The starting design was a 120-residue nanobody, modelled against a bacterial putative restriction endonuclease domain-containing protein. It lay across a patch of target loops and strands, using all three CDRs and part of its framework.

Target sequence: MNAPLPPTARMTVQEFLDWSARQPETERYELVDGRVVAMTRDSVKHNRAKSAVYRALYDAIQSAPVPCEVFIDGVGVRVGERTVRIPDVVVHCGAEPDPDALLIDTPVIVVEVVSPSSEREDRETKLVDYFALPSVAHYLIVAGTQGAVVHHRRTGEATIDTRILRDGEIVLDPPGLTVSVEALLGPAAAPGAKEIN

Starting nanobody: DVQLVESGGGLVQAGGSLRLSCAASGFTVSDSTMYWGRQAPGKGREWVSGIWKGFGLPAYASSVKGRFTISRDNAKNTLYLQMNNLKPEDTALYYCAKTFRDGGKHYLYWGQGTQVTVSS

Computed backbone of the complex, before any changes:
């Protein structure tokens, strides 16, 4: 057992941030409607997938005239009065974040990479949570096993457009980025032996 | 056929206010993400504020947050920057910009700019 059981009492966001800072650094938690939920450990496959997404968005940001920065794993997004999620990858645009901040306050693009644990979670709840933040224009679900990216795009206050993409490019506007589906899925899109010569 | 024409700049004392306007033609202002940028003498152009296409959510650089307000008037097809509590370091040529995509890449189309000078 790698971590103690989370408390059952409901917490505020600030109480959660203080509590989680006292936990072992190897343990990660989210706050869902005031309740602390332990996050599962990454597999090698999941970690590679997150890294591919991070790199694809980083490269897109560097080649576009956008005031944005991408973060991988570990920084939270407050999506409700008593809910803090930690997305696999998040793009923030606007004012440079406080380097000591634990939360990103203006996420524009949120990415979740599918894993066995994330398949058991209510994806409808995450969709609602992330789009409750007015700054969120795009929510991407990267389903590497299925070779697909699900792109939820905000089209109005209460409207979302959804596309399932297996190739080509995704235009993320706002803030004004284009990424390839291939780059998001990563170099291991098809099984095969590496050349050694 | 895209044009962006900035106006409203001028000389103002520190602590004062100005409102910049950016009249857009050749496109609908709410259909593009729009930015304000500024360039001080001898420096590169820095991003100041943005407003997202569609939703109109604002964003601000740290140096201006709380003092500047971006907005748009869709009926007039015009972008605004309300600048309050101006400081000498805000002295710059202020430009508006629209985003556009060409050949799979993203670019900014800039206006000609309007000068803001803040005296101490």
């Amino acid at each position: 057992m790698n971590a103690p059981l989370p408390p059952t009492a409901r917490m505020t966001v600030q109480e959660f941030l203080d509590w989680s800072a006292r936990q072992p650094e190897t343990e990660r938690y989210e706050l869902v409607d005031g309740r602390v939920v332990a996050m599962t450990r990454d597999s090698v496959k999941h970690n590679r997938a997150k890294s591919a997404v991070y790199r694809a968005l980083y490269d897109a940001i560097q080649s576009a005239p956008v005031p944005c920065e991408v973060f991988i794993d570990g920084v939270g997004v407050r999506v409700g009065e008593r809910t803090v999620r930690i997305p696999d990858v998040v793009v923030h645009c606007g004012a440079e974040p406080d380097p000591d901040a634990l939360l990103i306050d203006t996420p524009v693009i949120v990415v979740e990479v599918v894993s066995p644990s994330s398949e058991r979670e209510d994806r409808e709840t995450k969709l609602v949570d992330y789009f409750a933040l007015p700054s969120v224009a795009h929510y991407l679900i990267v389903a590497g096993t299925q070779g697909a990216v699900v792109h939820h795009r905000r089209t109005g206050e209460a409207t979302i457009d959804t596309r399932i993409l297996r190739d080509g490019e995704i235009v993320l506007d706002p803030p004004g980025l284009t990424v390839s589906v291939e780059a998001l899925l990563g170099p291991a899109a098809a099984p095969g032996a590496k050349e050694i010569n | 056929d895209v044009q962006l024409v900035e106006s409203g700049g001028g000389l103002v004392q520190a602590g004062g206010s100005l409102r910049l306007s950016c009249a857009a033609s050749g496109f609908t202002v709410s259909d593009s993400t729009m930015y304000w940028g500024r360039q001080a003498p001898g420096k590169g152009r820095e991003w100041v504020s943005g407003i997202w296409k569609g939703f109109g959510l604002p964003a601000y650089a740290s140096s201006v947050k709380g003092r500047f307000t971006i907005s748009r008037d869709n009926a007039k097809n015009t972008l605004y920057l309300q600048m309050n509590n101006l400081k000498p370091e805000d002295t710059a040529l202020y430009y508006c910009a629209k985003t556009f995509r060409d050949g799979g890449k993203h670019y900014l189309y800039w206006g000609q700019g309007t000068q803001v000078t803040v005296s101490s």

Residues are numbered sequentially along each chain, not by an antibody scheme. In the binder's CDR2, W52 rested on target C93, V108, P174 and P175, K53 formed a salt bridge with target D173, and F55 and L57 covered the area around target P134, A137 and R154. CDR1 hydrogen-bonded to target D173 and P175, CDR3 reached target P65 and the stretch from E169 to T178, and the framework met target P67 and G94 to E96.

Every structure and binding outcome here was computed, and none was measured. Each trial was compared with the best design up to that point, called the reference.

## Trial 1: T99R

T99R, in CDR3, was predicted to be a strongly affinity-reducing mutation. The threonine had only grazed target D173 and P175, and with arginine the complex could not be placed reliably. The much longer side chain may have been hard to accommodate in these surroundings. The starting design remained the reference.

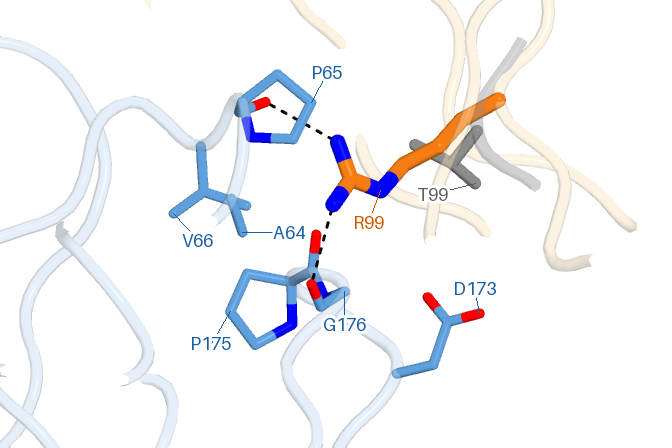
T99R near target P65, D173 and P175, with the old side chain in gray, the new one in orange and target residues in blue. Only one of the repeated predictions is pictured each time, with dashes for its possible hydrogen bonds; some don't hold up in repeat predictions, and the text doesn't count them.

## Trial 2: H106F

H106F, in CDR3, moved predicted binding upward. Histidine had lain against target G176 and L177, hydrogen-bonding to the L177 backbone and to T178. Phenylalanine gave up those bonds but extended the packing to V171 and D173, while the backbone of binder G104 picked up a hydrogen bond to T178. Broader nonpolar contact apparently outweighed the lost polar bonds, and this variant became the reference.

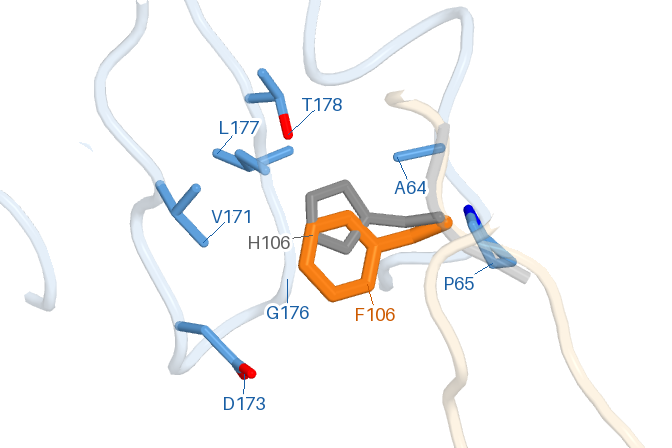
H106F beside target V171, D173, G176, L177 and T178.

## Trial 3: K53Y

When K53Y was introduced into CDR2, predicted binding declined sharply. Lysine had leaned on target D173 and paired with its negative charge. The variant had no dependable pose, so both the missing charge and the bulky ring remained possible causes.

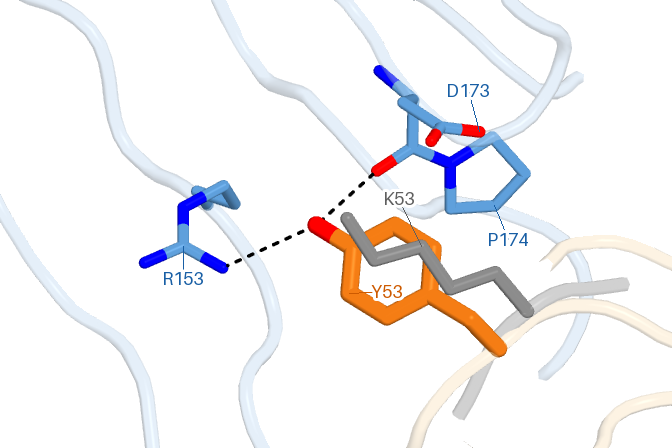
K53Y with target R153, D173 and P174.

## Trial 4: F55G

F55G, in CDR2, hurt computed binding badly. The phenyl ring had covered target A137, R154 and P174, whereas glycine kept no stable contact. Nearby, binder K53 lost its packing against target D173, and binder L57 against target S135. The ring therefore seemed both to cover target surface and to steady its own loop.

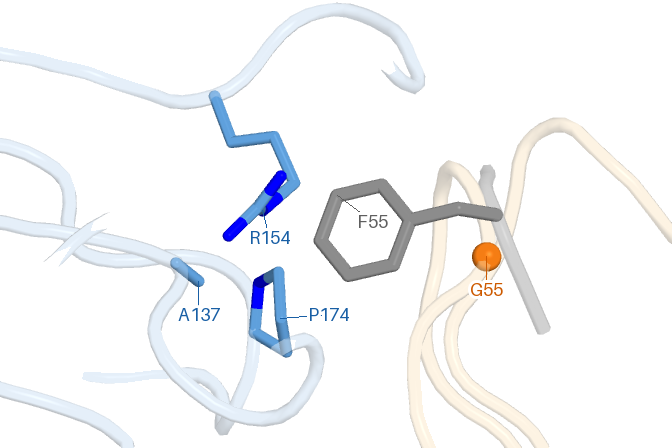
F55G facing target A137, R154 and P174.

## Trial 5: R101Y

The R101Y variant showed essentially unchanged binding in the prediction. This CDR3 arginine had made a salt bridge with target E169, a hydrogen bond to T178 and contact with V171. Tyrosine retained only the V171 contact, and binder F55 came away from target P174. The arginine's polar interactions thus appeared dispensable, but the mutation was not carried forward.

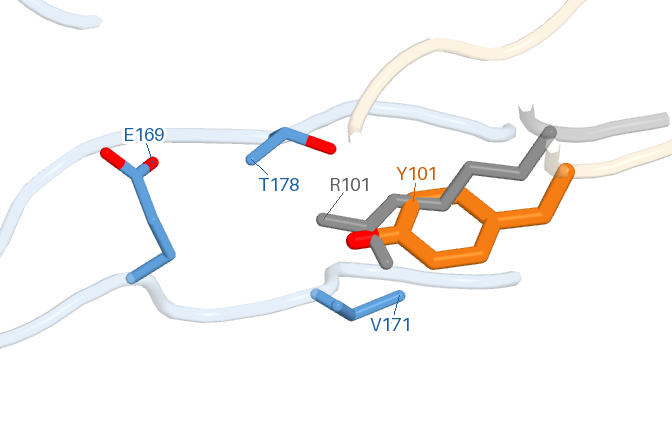
R101Y alongside target E169, V171 and T178.

## Trial 6: K53A and K105S

Relative to the reference, K53A with K105S was expected to bind far worse. K53 in CDR2 had supplied the salt bridge to target D173, while K105 in CDR3 had no persistent partner. No trustworthy complex emerged. Loss of the salt bridge was a plausible cause, but this trial could not separate the mutations.

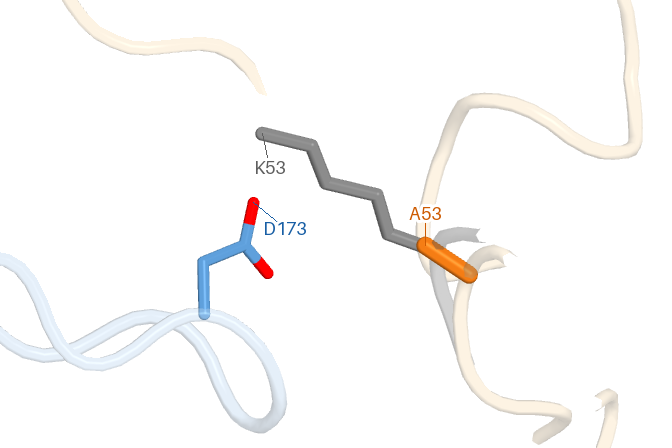
K53A opposite target D173.

## Trial 7: W52I

In the modelled complex, W52I in CDR2 greatly reduced affinity. Tryptophan had rested on target C93, P174 and P175, while isoleucine kept C93 and P174 and exchanged P175 for P67. Contacts shifted elsewhere too: binder Y35, L57 and A59 gained some, but W47 left target G94, and F55 left target A137 and P174. A broad, flat ring probably suited the adjacent prolines better than a smaller, branched chain.

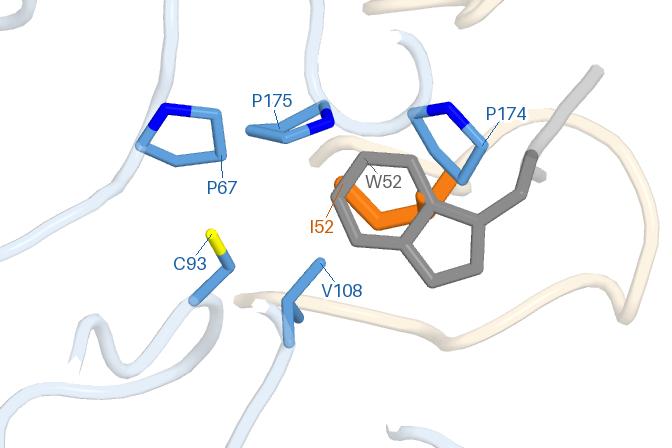
W52I among target P67, C93, V108, P174 and P175.

## Trial 8: T33V

For T33V, in CDR1, the predicted direction of binding was steeply downward. Threonine had only brushed target D173, P174 and P175, and the valine variant found no convincing placement. Because valine is similar in shape, the result hinted at a role for the hydroxyl, which had hydrogen-bonded to D173 in the starting design.

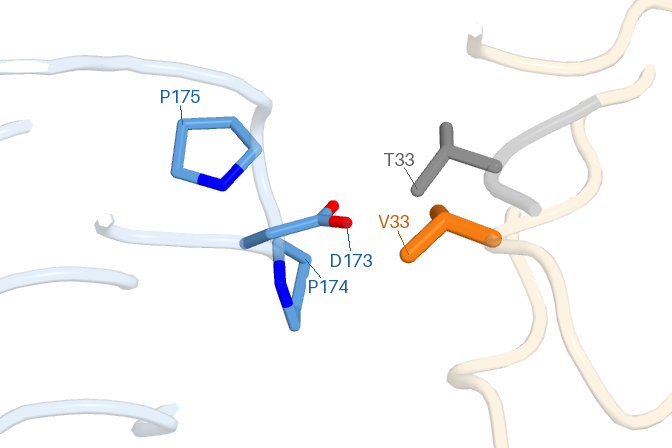
T33V near target D173, P174 and P175.

## Trial 9: F106T

With F106T introduced into CDR3, computed binding fell far below the reference. The ring had spanned target V171, D173, G176 and L177, and no reliable pose was obtained with threonine. A short polar side chain presumably could not cover a surface that histidine and phenylalanine had both reached.

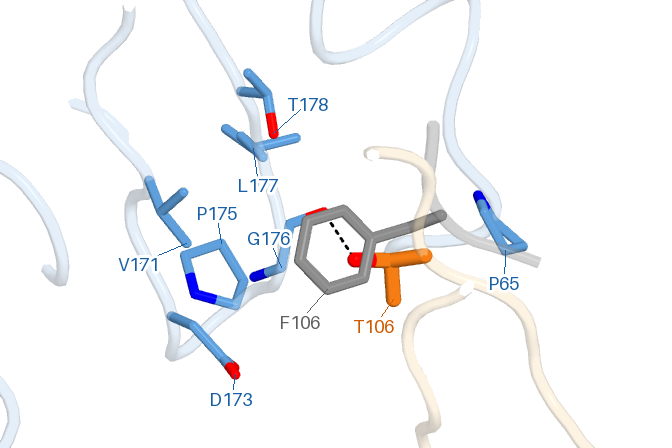
F106T with target V171, D173, G176 and L177.

## Trial 10: K53E and F106M

Together, K53E and F106M severely hurt predicted binding. Glutamate put a negative charge where lysine had paired with target D173, and flexible methionine replaced the ring lying over target V171, G176 and L177. The variant's position on the target was uncertain. Charge repulsion, poorer packing or both could have been responsible.

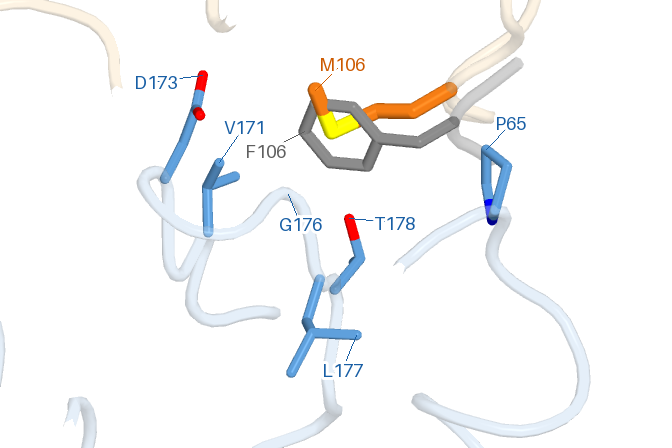
F106M, with the variant laid onto the earlier design's pose, near target V171, D173, G176 and L177.

## Trial 11: L108W

The L108W variant showed much poorer modelled binding. This CDR3 leucine had sat against target P65, and tryptophan yielded no well-defined complex. Although aromatic rings often stack well on proline, there may have been too little room for one this large.

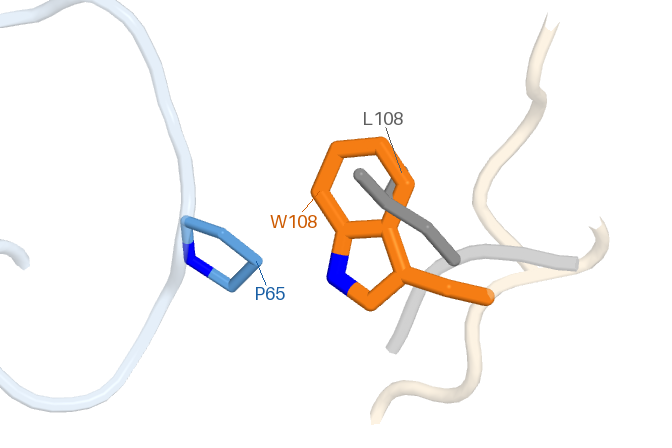
L108W next to target P65.

## Trial 12: T99R

Relative to the reference, which by now carried F106, T99R was predicted to bind better. Threonine had held no lasting contact, whereas arginine formed a salt bridge with target D173 and a hydrogen bond to the P175 backbone. Binder K53 lost its hold on D173. Binder W52 traded target C93 for P67 and also bonded to the P175 backbone, and binder Y35 bonded to the backbone of target P65.

This variant became the reference. It differed from that of trial 1 only at position 106, so the predicted value of the arginine depended on another CDR3 residue, perhaps through the way the loop was seated.

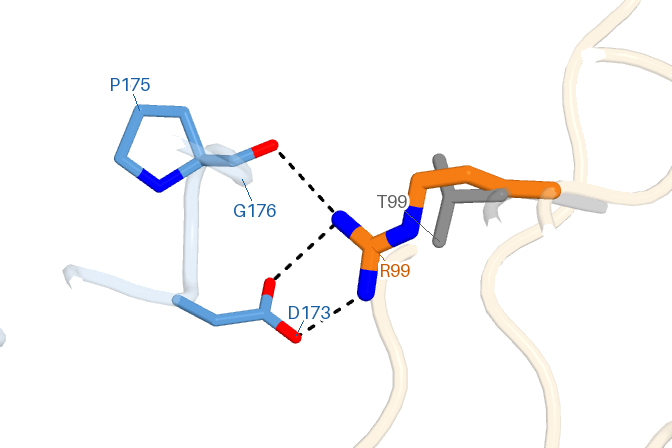
T99R beside target D173, P175 and G176.

## Trial 13: R101G

R101G, in CDR3, was computed to lower affinity by a wide margin. In this reference the arginine only skimmed target V171 and T178, so direct contacts did little to explain why the variant lacked a credible pose. Since tyrosine had been tolerated earlier, glycine may have made the loop too flexible.

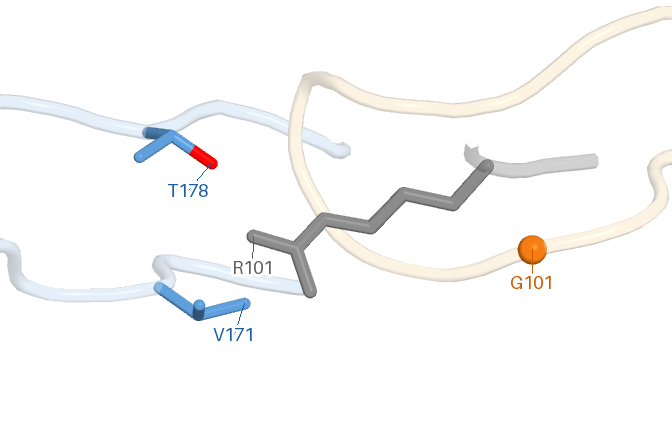
R101G near target V171 and T178.

## Trial 14: F55S

F55S, in CDR2, sent predicted binding sharply downward. Phenylalanine had lain against target R154, and the serine variant could not be positioned with confidence. As with glycine, a small residue seemed unable to replace the ring's surface.

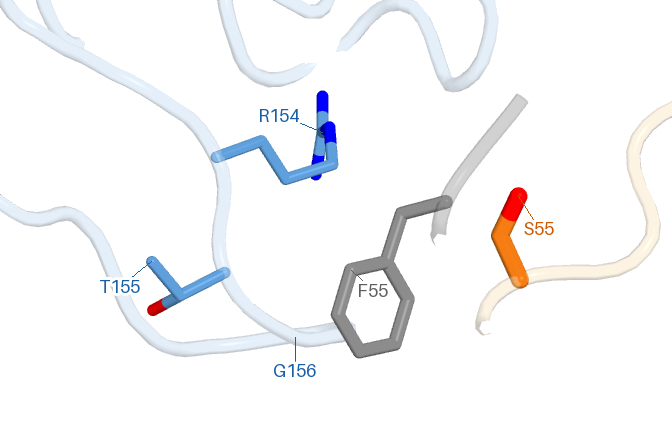
F55S facing target R154, T155 and G156.

## Trial 15: K53A

When K53A was introduced alone, expected binding declined steeply. Lysine by now made only slight contact with target D173, and alanine had no consistent partner. Binder W52 also lost its hydrogen bond to the target P175 backbone. These changes only partly explained so large a loss, but lysine may still have supported CDR2 or attracted D173 from a distance.

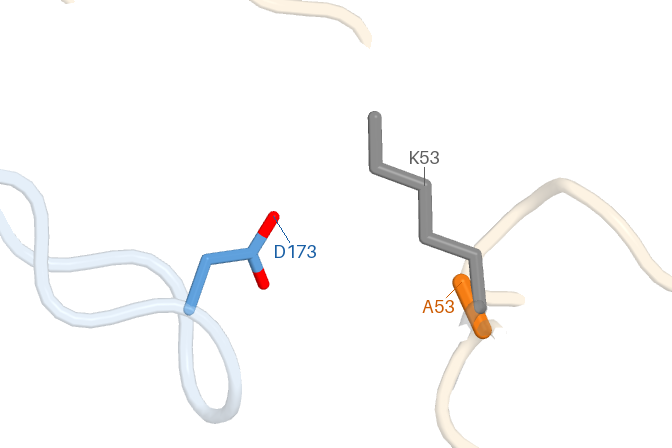
K53A with target D173.

## Trial 16: T33N

T33N, in CDR1, hurt modelled binding greatly. Threonine had touched target D173 only lightly, and asparagine left the pose unresolved. Neither nonpolar valine nor polar asparagine had substituted for it, suggesting that its shape and hydroxyl were needed together, though the contacts did not show why.

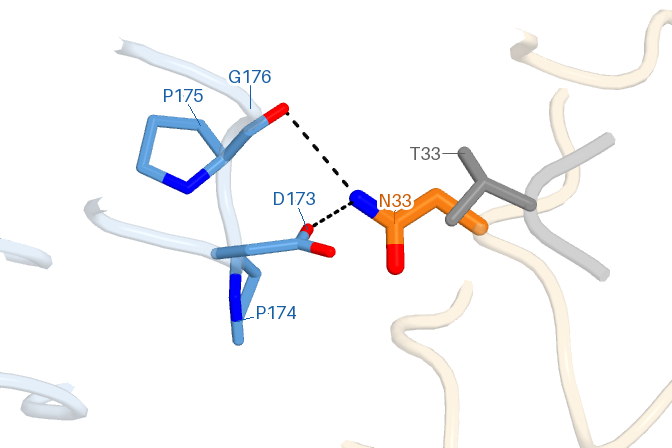
T33N near target D173, P174, P175 and G176.

## Trial 17: F55W and Y107F

The variant with F55W and Y107F showed better predicted binding. In CDR2, phenylalanine had packed only against target R154, while tryptophan also covered S135, V136, A137 and P174. In CDR3, residue 107 grazed target P65 both before and after. The larger ring at 55 was the likelier contributor, although neither mutation was tested alone. Both were kept.

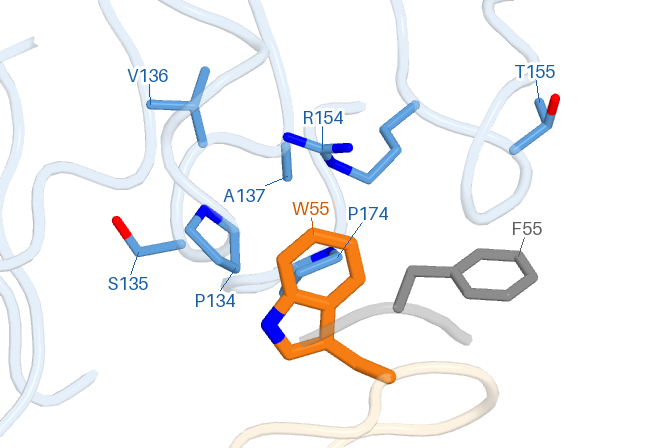
F55W among target S135, V136, A137, R154 and P174.

## The resulting design

The best design in the series came from trial 17 and carried F55W, T99R, H106F and Y107F. It was predicted to bind far better than the start, with a confidently modelled interface.

Final nanobody: DVQLVESGGGLVQAGGSLRLSCAASGFTVSDSTMYWGRQAPGKGREWVSGIWKGWGLPAYASSVKGRFTISRDNAKNTLYLQMNNLKPEDTALYYCAKRFRDGGKFFLYWGQGTQVTVSS

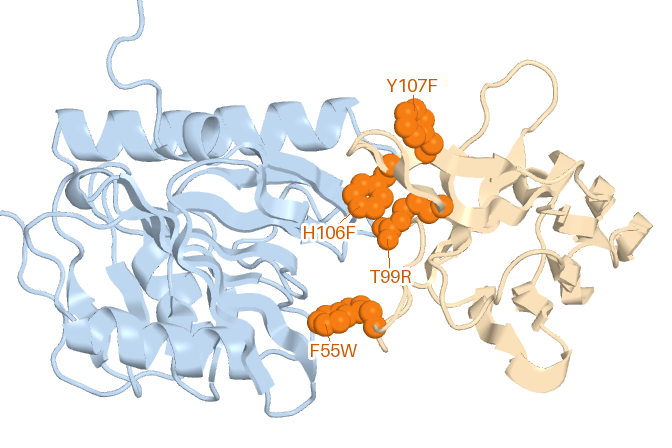
The whole final complex, with the target in pale blue, the binder in pale orange and side chains that differ from the start as orange spheres.

## What the predictions favored

The predictions favored aromatic side chains at the binder's main packing positions: tryptophan at 52 against target P67, P174 and P175, a large ring at 55 over S135 to A137 and R154, and phenylalanine at 106 over V171, G176 and L177. Near target D173 they favored positive charge, with lysine retained at 53 and arginine at 99, the latter only once F106 was present. Binder Y35, W47, L57, Y60, S62 and G104 supplied further contacts but were never varied.

The changes to avoid were smaller, nonaromatic residues at 52, 55 or 106, tryptophan in place of leucine at 108, and glycine at 101, where arginine or tyrosine had served. T33 and K53 were best left alone, since even when their contacts looked slight, replacing them carried a large predicted cost.